The target is an EAL domain-containing protein from Enterobacteriaceae, and the sequence shown may be a single domain of it.

Target sequence: RSGTSKLFTAAMREEEVNNLRLHQALCDDLHSEGFHLVLQPIVSFESQRPCKEGECLIRWQSNVLGFVPPDKFIALAEHTGMIVPLGKWIIETACRELAAFITRGAARDFKLHVNISAIQLQQPDFAQHLLESIHANDLMNSNICLEITESVLLHDTWRIVEILAYLRRLGVCIAIDDFGSGYSSLSYLHSLPFDCLKIDRRLICQFADDDKAESMIASLIVLAQGFKVPVVAEGIEDEAIKNQLRDLGCQKAQGYLFGHPAPFADFPFQASALTTCDNL

Starting minibinder sequence: SDRDERMDRLFRKKNKIVKKIKKVLREKRRSGGSGGSEKLDRKLKRLKKKLRRLAIENFELMDEWEEELRNQ

A model of the two together, with the target as the first chain:
């Protein structure tokens, strides 16, 4: 019964209390106005035009806890199953925000990326709810791109492939997110229809300093070229890295070099020379 | 250890090709832009094809190891 044993027990109890508080706050705020969506531009390296693509990101300003980072509350939502109702809110709100964004002058063919977890894809009504949300806001199916991680293919592969193939046949775009960050399976990649590969920020930030990261990124870019799909490089903060990736054949990027996540209302929407993604 | 050695060999092969690609890209910039030399374009295409094959081999090796781990 040393002081070390008491400290370990107290630390475990404090962590438990914090998790319970986070879970309660999440449940309470799901039906309040603690959540909102922001938009981060995805720019094409053929950047003569206004930005036509962006990633939808959830933000939680908890009434009790203040700002809660997404990686913290999304993991909890997945663990507790709350990602299902939260995911429905995200989809509904994203479609509404995009419709308003287009009405204010954004491109009619603007493509909005929405992150989708494996748990959401496994819901029997996922495809129906998504398509109804798109239709209710007079959007095209091609206005929505589902970002899924490659790890989602470890769960009920046949059902997930069928749902994604169905949605893609109807015009919804599919992006594989966090490609190369851990688990990678060529057979899964071959079996899944997708329209885009995204290279994770953590791999990109190692590009200049790690020969293994450089080799992996170059390999992913040429692999994507074989599939005839574009690559989006995440976390670009440096012009030199942008230029090197462009030279290797990367077509698109996002990161602070091109703009921070911002509310849809604050996001420049003009197609003219007055505003471009390069000026955000 | 055998897996590590095969992965290291693949890394070295891929890294060598990436360095050759970067050299060709530098040569293309010095020659005044895209489309300046069909010879450099053909070399770049060949090197990218080689890198793609090595990348596929690397992913297949990782698939084999993941299968083995799941079956243990």
């Amino acid at each position: 019964r040393s002081g070390t044993s008491k400290l370990f027990t107290a630390a475990m109890r404090e962590e438990e209390v914090n998790n319970l508080r986070l879970h309660q706050a999440l449940c309470d705020d799901l039906h309040s106005e603690g959540f909102h969506l922001v938009l981060q531009p995805i720019v094409s390296f053929e950047s003569q035009r206004p930005c036509k693509e962006g990633e939808c990101l959830i933000r939680w300003q908890s009434n009790v806890l203040g700002f809660v980072p997404p990686d913290k509350f999304i993991a909890l939502a997945e663990h507790t199953g709350m990602i299902v109702p939260l995911g429905k809110w995200i989809i509904e709100t994203a479609c509404r925000e995009l419709a308003a964004f287009i009405t204010r002058g954004a491109a009619r063919d603007f493509k909005l990326h929405v992150n989708i977890s494996a748990i959401q894809l496994q819901q029997p009504d996922f495809a129906q709810h998504l398509l109804e949300s798109i239709h209710a806001n007079d959007l095209m199916n091609s206005n929505i791109c589902l970002e899924i991680t490659e790890s989602v293919l470890l769960h009920d592969t046949w059902r997930i492939v069928e749902i994604l193939a169905y949605l893609r046949r109807l015009g919804v775009c599919i992006a594989i997110d966090d490609f190369g960050s851990g688990y990678s399976s060529l057979s899964y990649l071959h079996s899944l229809p997708f329209d885009c590969l995204k290279i994770d920020r953590r791999l990109i930030c190692q590009f200049a300093d790690d020969d293994k990261a450089e080799s992996m990124i170059a390999s992913l870019i040429v692999l994507a070229q074989g599939f005839k799909v574009p690559v989006v490089a995440e976390g670009i903060e440096d012009e030199a890295i942008k230029n090197q990736l462009r030279d290797l054949g990367c077509q698109k990027a996002q990161g602070y070099l091109f703009g921070h996540p911002a509310p849809f209302a604050d996001f420049p929407f003009q197609a003219s020379a007055l505003t471009t993604c390069d000026n955000l | 250890s055998d897996r590590d050695e095969r992965m290291d060999r693949l890394f070295r092969k891929k890294n060598k090709i990436v360095k050759k690609i970067k050299k060709v890209l530098r040569e293309k910039r010095r020659s005044g832009g895209s489309g300046g030399s069909e010879k450099l374009d053909r070399k770049l295409k060949r090197l990218k094809k080689k890198l793609r094959r090595l990348a596929i081999e690397n992913f297949e090796l990782m698939d084999e190891w993941e299968e083995e781990l799941r079956n243990q």

No affinity measurements lie behind what follows; the structures and the outcomes alike are computed predictions.

The binder with I17V is predicted to be a hit comparable to the starting design, which stays the incumbent. Position 17 lies in the binder's first helix, and neither isoleucine nor valine makes steady contact with the target from there. Small shifts appear elsewhere, with the binder's Lys22 settling against the target's Glu214 and its Lys48 hydrogen bonding to the backbone of Leu248, but they bring no clear advantage.

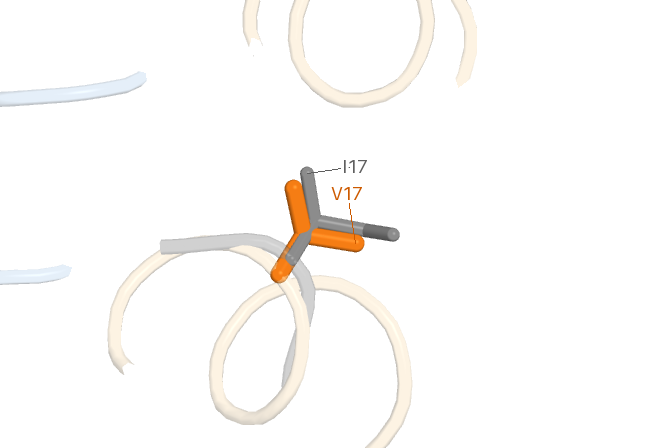
I17V, with no target residue near enough to draw; close-ups show the old side chain in gray, the new one in orange and target residues in blue. Only one of the repeated predictions is pictured each time, with dashes for its possible hydrogen bonds; the description keeps to bonds found in a majority of the models.

With F11Q+L25K+R52K+R70H, the predicted grip on the target loosens sharply, and the candidate is dropped. It has no reliable docked position, so only the old contacts can be read. In the binder's first helix, Phe11 lies against the target's Asp211, Lys212 and Ser215, and Leu25 against Asp247. In the second helix, Arg52 runs along the target's Val222, Leu223 and Gly226, while Arg70 has no lasting partner. Losing the aromatic ring or the arginine's reach could be costly, but the blame cannot be assigned to any one change.

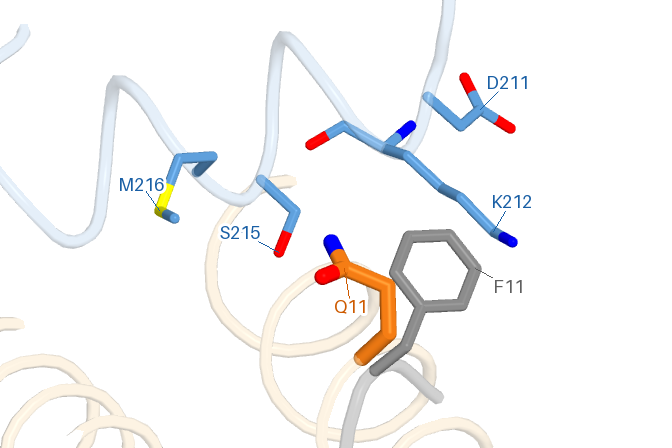
F11Q, with the variant laid onto the earlier design's pose, beside the target's Asp211, Lys212, Ser215 and Met216.

For the V18E variant, the interface is predicted to bind far worse, and the incumbent stands. The binder's Val18, in the first helix, rests on the target's Glu214 and Ala218; with glutamate there, no convincing complex emerges. The likely reason is that a negative charge now sits next to the acidic Glu214, in a spot that a nonpolar side chain had covered.

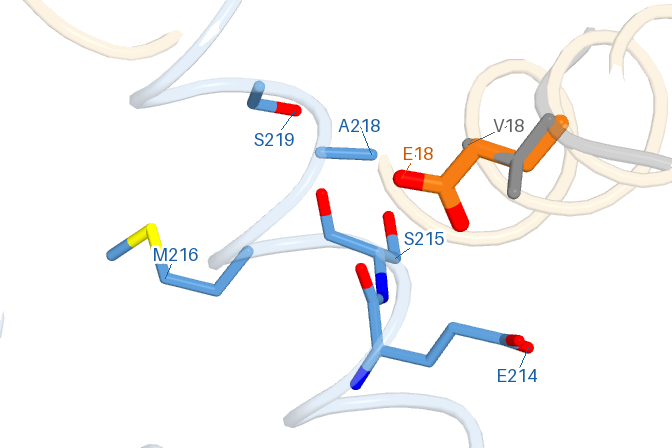
V18E, with the variant laid onto the earlier design's pose, near the target's Glu214, Ser215, Met216, Ala218 and Ser219.

N15K is a predicted gain for binding, and this candidate becomes the incumbent. Asn15, in the binder's first helix, only grazes the target's Asp211 and Ser215. The longer, positively charged lysine lies against Asp211 and forms a salt bridge with it, which probably accounts for the gain. The binder's Lys48 also picks up a hydrogen bond to the backbone of the target's Leu248.

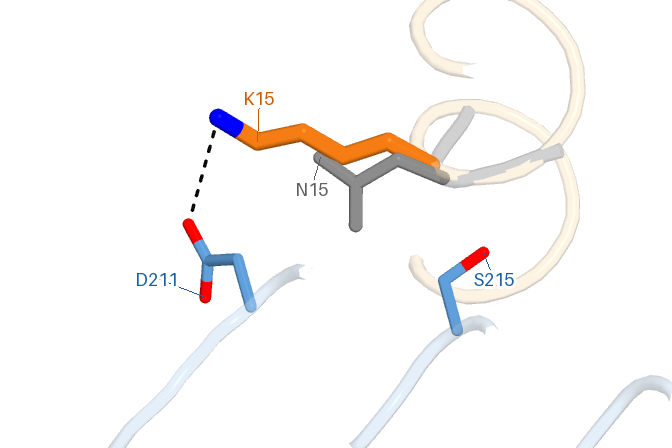
N15K with the target's Asp211 and Ser215.

E60Q brings no change from the incumbent in predicted binding and is not kept. Position 60, in the binder's second helix, just brushes the target's Leu186 as either glutamate or glutamine, so its charge seems to matter little. A new contact between the binder's Glu66 and the target's Tyr183 makes no evident difference.

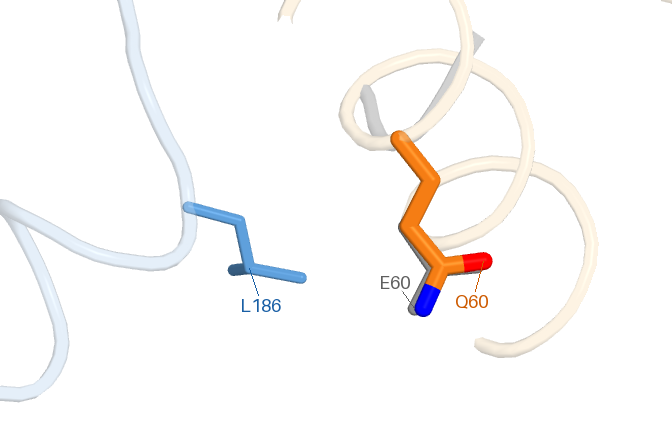
E60Q with the target's Leu186.

Due to L51M+R52F+D63Q, the modelled interaction is severely undermined, and the changes are discarded. All belong to the binder's second helix. In the incumbent, Leu51 sits against the target's Ala218, Ser219 and Val222, and Arg52 covers Val222, Leu223 and Gly226. Asp63 touches the target's Ser185 and hydrogen bonds to the backbone of Leu186. The candidate cannot be placed on the target with any certainty. Altered shapes at 51 and 52 or the lost carboxylate at 63 could each contribute, and their effects cannot be separated here.

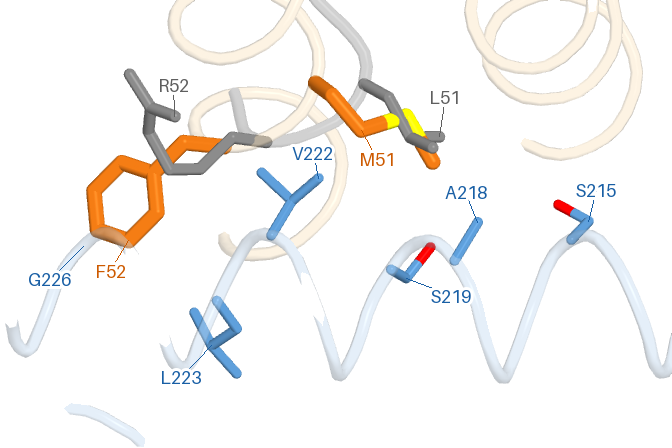
L51M and R52F near the target's Ser215, Ala218, Ser219, Val222, Leu223 and Gly226.

The binder with L25S is predicted to be a stronger hit than the incumbent and replaces it. Leu25, in the first helix, leans on the target's Asp247, an indifferent match for a greasy side chain. Serine keeps that contact and adds a hydrogen bond to the backbone of Asp247.

The smaller residue may also let the helix settle differently. The binder's Lys14 now hydrogen bonds to the target's Ser219, Val18 rests on Ala218, and Ile21 meets Leu248. In exchange, the binder's Lys48 gives up its bond to Leu248, and Leu51 loses touch with Ser219.

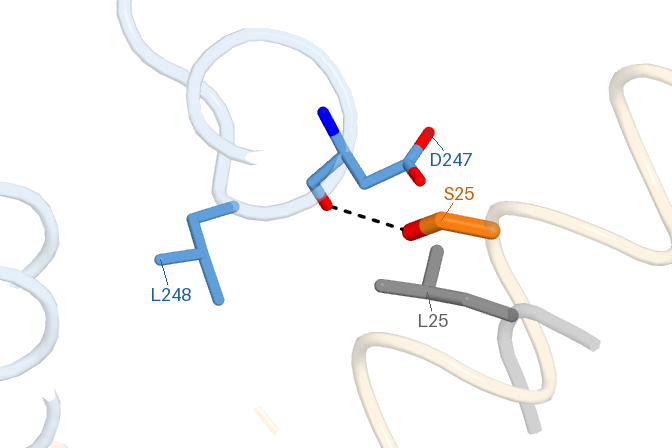
L25S with the target's Asp247 and Leu248.

The predicted grip of the F11R variant loosens, so Phe11 stays. Its ring, in the binder's first helix, spans the target's Asp211, Lys212 and Ser215, whereas arginine touches only Lys212 and forms no salt bridge with Asp211. This patch appears to suit a broad, flat side chain better than a flexible, charged one. Farther along the binder, Ile21 leaves the target's Leu248, while Lys22 reaches Asp247, Arg26 forms a salt bridge with it, and Arg29 meets Arg246. These additions do not make up the loss.

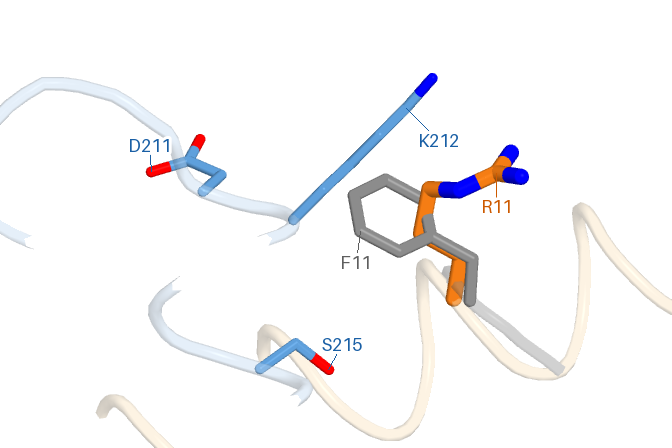
F11R with the target's Asp211, Lys212 and Ser215.

For the R52Q variant, the interface is expected to bind worse, and the change is set aside. From the binder's second helix, Arg52 stretches across the target's Val222, Leu223 and Gly226. Glutamine stays against Val222 and hydrogen bonds to its backbone, but no longer reaches Leu223 or Gly226. The arginine seems to be valuable for the surface its long side chain covers, which the new hydrogen bond does not replace.

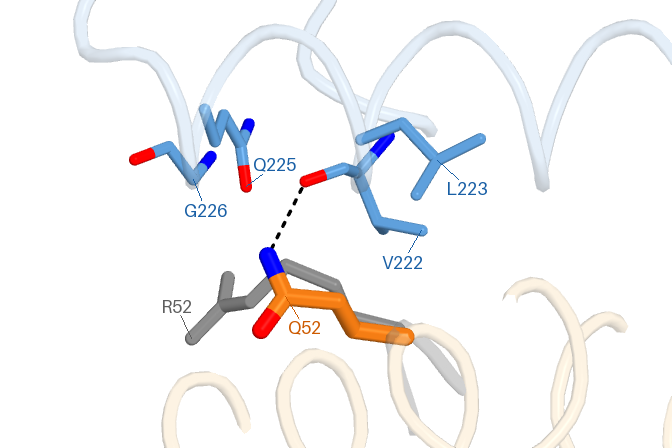
R52Q with the target's Val222, Leu223, Gln225 and Gly226.

L51Y is a large predicted loss for binding, leaving the incumbent in place. Leu51, in the binder's second helix, nestles against the target's Ala218 and Val222, while the tyrosine variant finds no dependable binding position. A rigid ring tipped with a hydroxyl is probably too bulky for this close nonpolar fit.

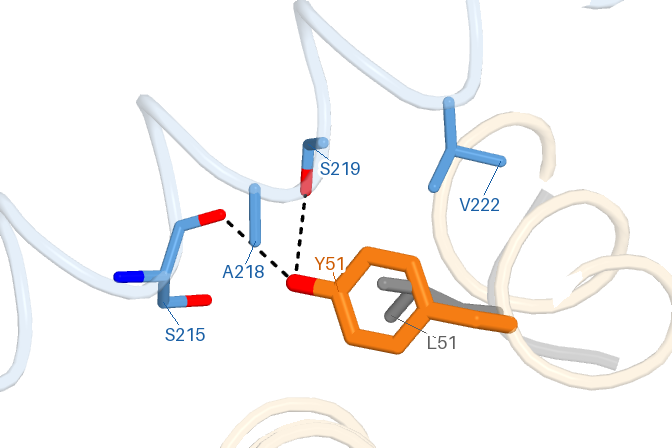
L51Y near the target's Ser215, Ala218, Ser219 and Val222.

R70M leaves predicted binding level with the incumbent and is not carried forward. Position 70 is near the end of the binder's second helix, where neither arginine nor methionine holds a contact with the target. The binder's Arg52 gains a hydrogen bond to the backbone of the target's Val222, without a clear effect on the outcome.

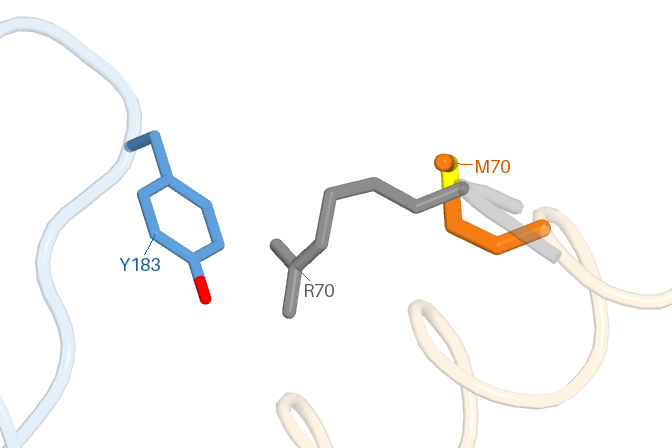
R70M with the target's Tyr183.

Due to K48Q, the modelled interaction is reinforced, and the candidate takes over as incumbent. Lysine and glutamine both lie against the target's Val222 from this position in the binder's second helix. The only difference in contacts is that the binder's Glu66 comes away from the target's Tyr183, so the contacts do not explain the gain. A neutral amide may simply be easier than a charge to hold beside a nonpolar residue.

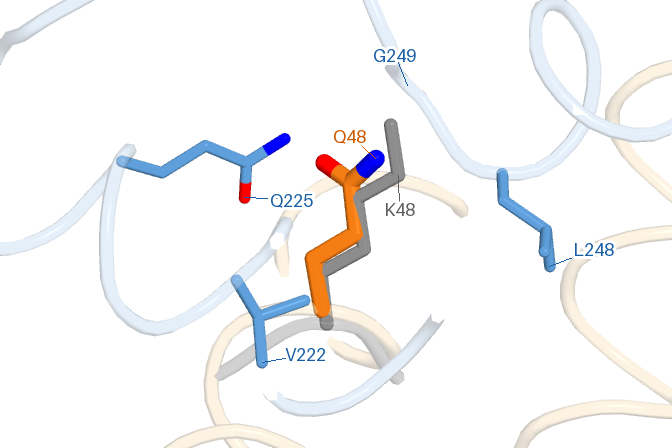
K48Q with the target's Val222, Gln225, Leu248 and Gly249.

The binder with S31A+D41A+E66Q is predicted to be a stronger hit than the incumbent, and all these changes are kept. Position 31 is in the first helix and positions 41 and 66 are in the second. None has a steady target contact before or after, so the reason is not visible at the interface. Alanine favors helices, and the candidate also sheds negative charge opposite a site with several acidic residues. Either could help, but no single change can be credited.

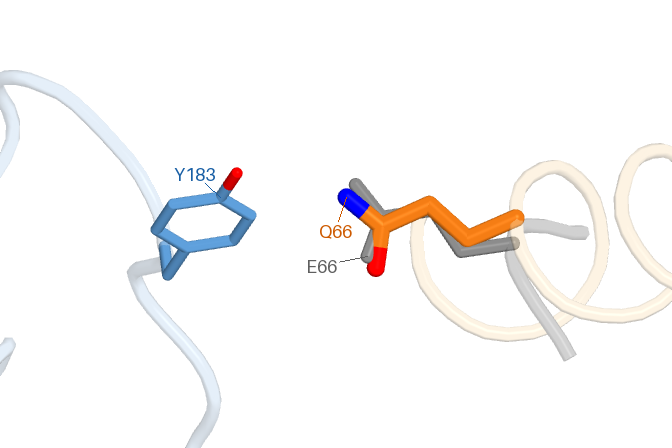
E66Q with the target's Tyr183.

With R3Y+D4E+K16P+V18I, the predicted grip tightens, giving a new incumbent. All these positions are in the binder's first helix, and 3, 4 and 16 make no lasting contact with the target in either form. Ile18 keeps the valine's contacts with the target's Glu214 and Ala218 and extends to Ser215, while the binder's Phe59 gains contact with Leu220.

A slightly larger nonpolar residue at 18 plausibly fills the space better, though that change is not tested alone. Proline usually strains a helix, so Pro16 may be merely tolerated.

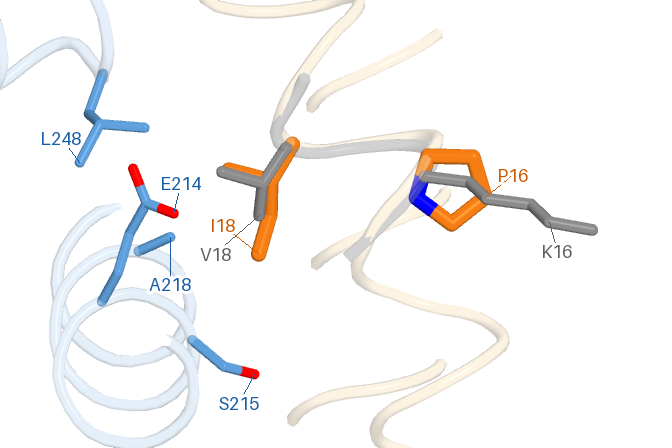
V18I and K16P, with the target's Glu214, Ser215, Ala218 and Leu248.

For the I18Q+R52K+A55S variant, the interface is predicted to bind far worse, and the candidate is rejected. In the incumbent, Ile18 covers the target's Glu214, Ser215 and Ala218. Arg52 lies along Val222, Leu223 and Gly226 and hydrogen bonds to the backbone of Val222, while Ala55, also in the second helix, tucks against Ser219 and Leu223. None of the replacements keeps a steady target contact. Making 18 and 55 polar while shortening 52 probably weakens the packing of both helices, although the share of each change is unknown.

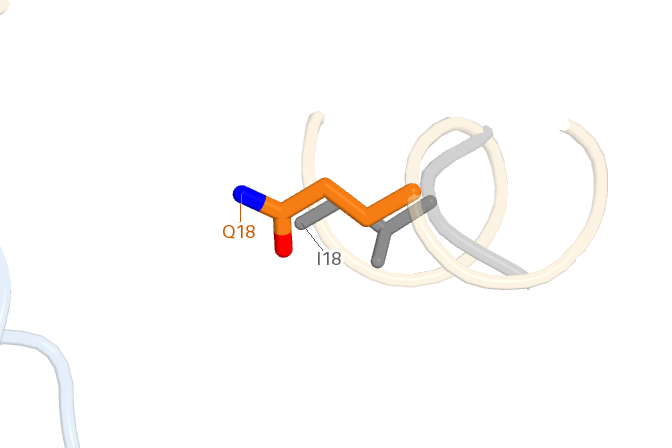
I18Q, with the old binder laid onto the new pose and no target residue near enough to draw.

The best design overall carries R3Y+D4E+N15K+K16P+V18I+L25S+S31A+D41A+K48Q+E66Q. It is predicted to bind far better than the starting design, and its interface is modelled with confidence.

Final sequence: SDYEERMDRLFRKKKPIIKKIKKVSREKRRAGGSGGSEKLARKLKRLQKKLRRLAIENFELMDEWQEELRNQ

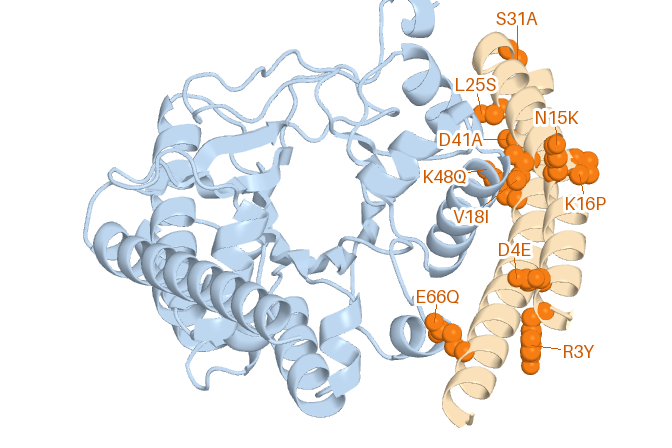
The whole final complex, with the target in pale blue, the binder in pale orange and the side chains that differ from the start as orange spheres.

Against this target, the predictions favor close, largely nonpolar packing along the helical stretch from Asp211 to Gly226. The binder's first helix supplies an aromatic ring at 11 and a branched aliphatic side chain at 18. Its second helix supplies leucine at 51 and a long arginine at 52, with neutral glutamine preferred to lysine at 48. Ala55, Ile56 and Phe59 continue this face, gathering around the target's Leu223 and reaching Ser219, Leu186 and Leu220, though none is tested alone.

Around that core, the predictions favor polar partners for the target's acidic residues: lysine at 15 for Asp211 and a small serine at 25 for the backbone of Asp247. In the final model, the binder's Lys22 also pairs with Glu214, and Arg26 and Arg29 with Asp247, although Arg29 sits near the like-charged Arg246. The binder's Lys14 hydrogen bonds to Ser215 and Ser219, while Asp63 and Gln66 meet Tyr183 in a target loop.

Binder positions 17, 60 and 70 appear indifferent to the changes tried. The predictions argue against an acidic residue at 18, arginine in place of the ring at 11, a bulky aromatic at 51, and a shorter side chain at 52.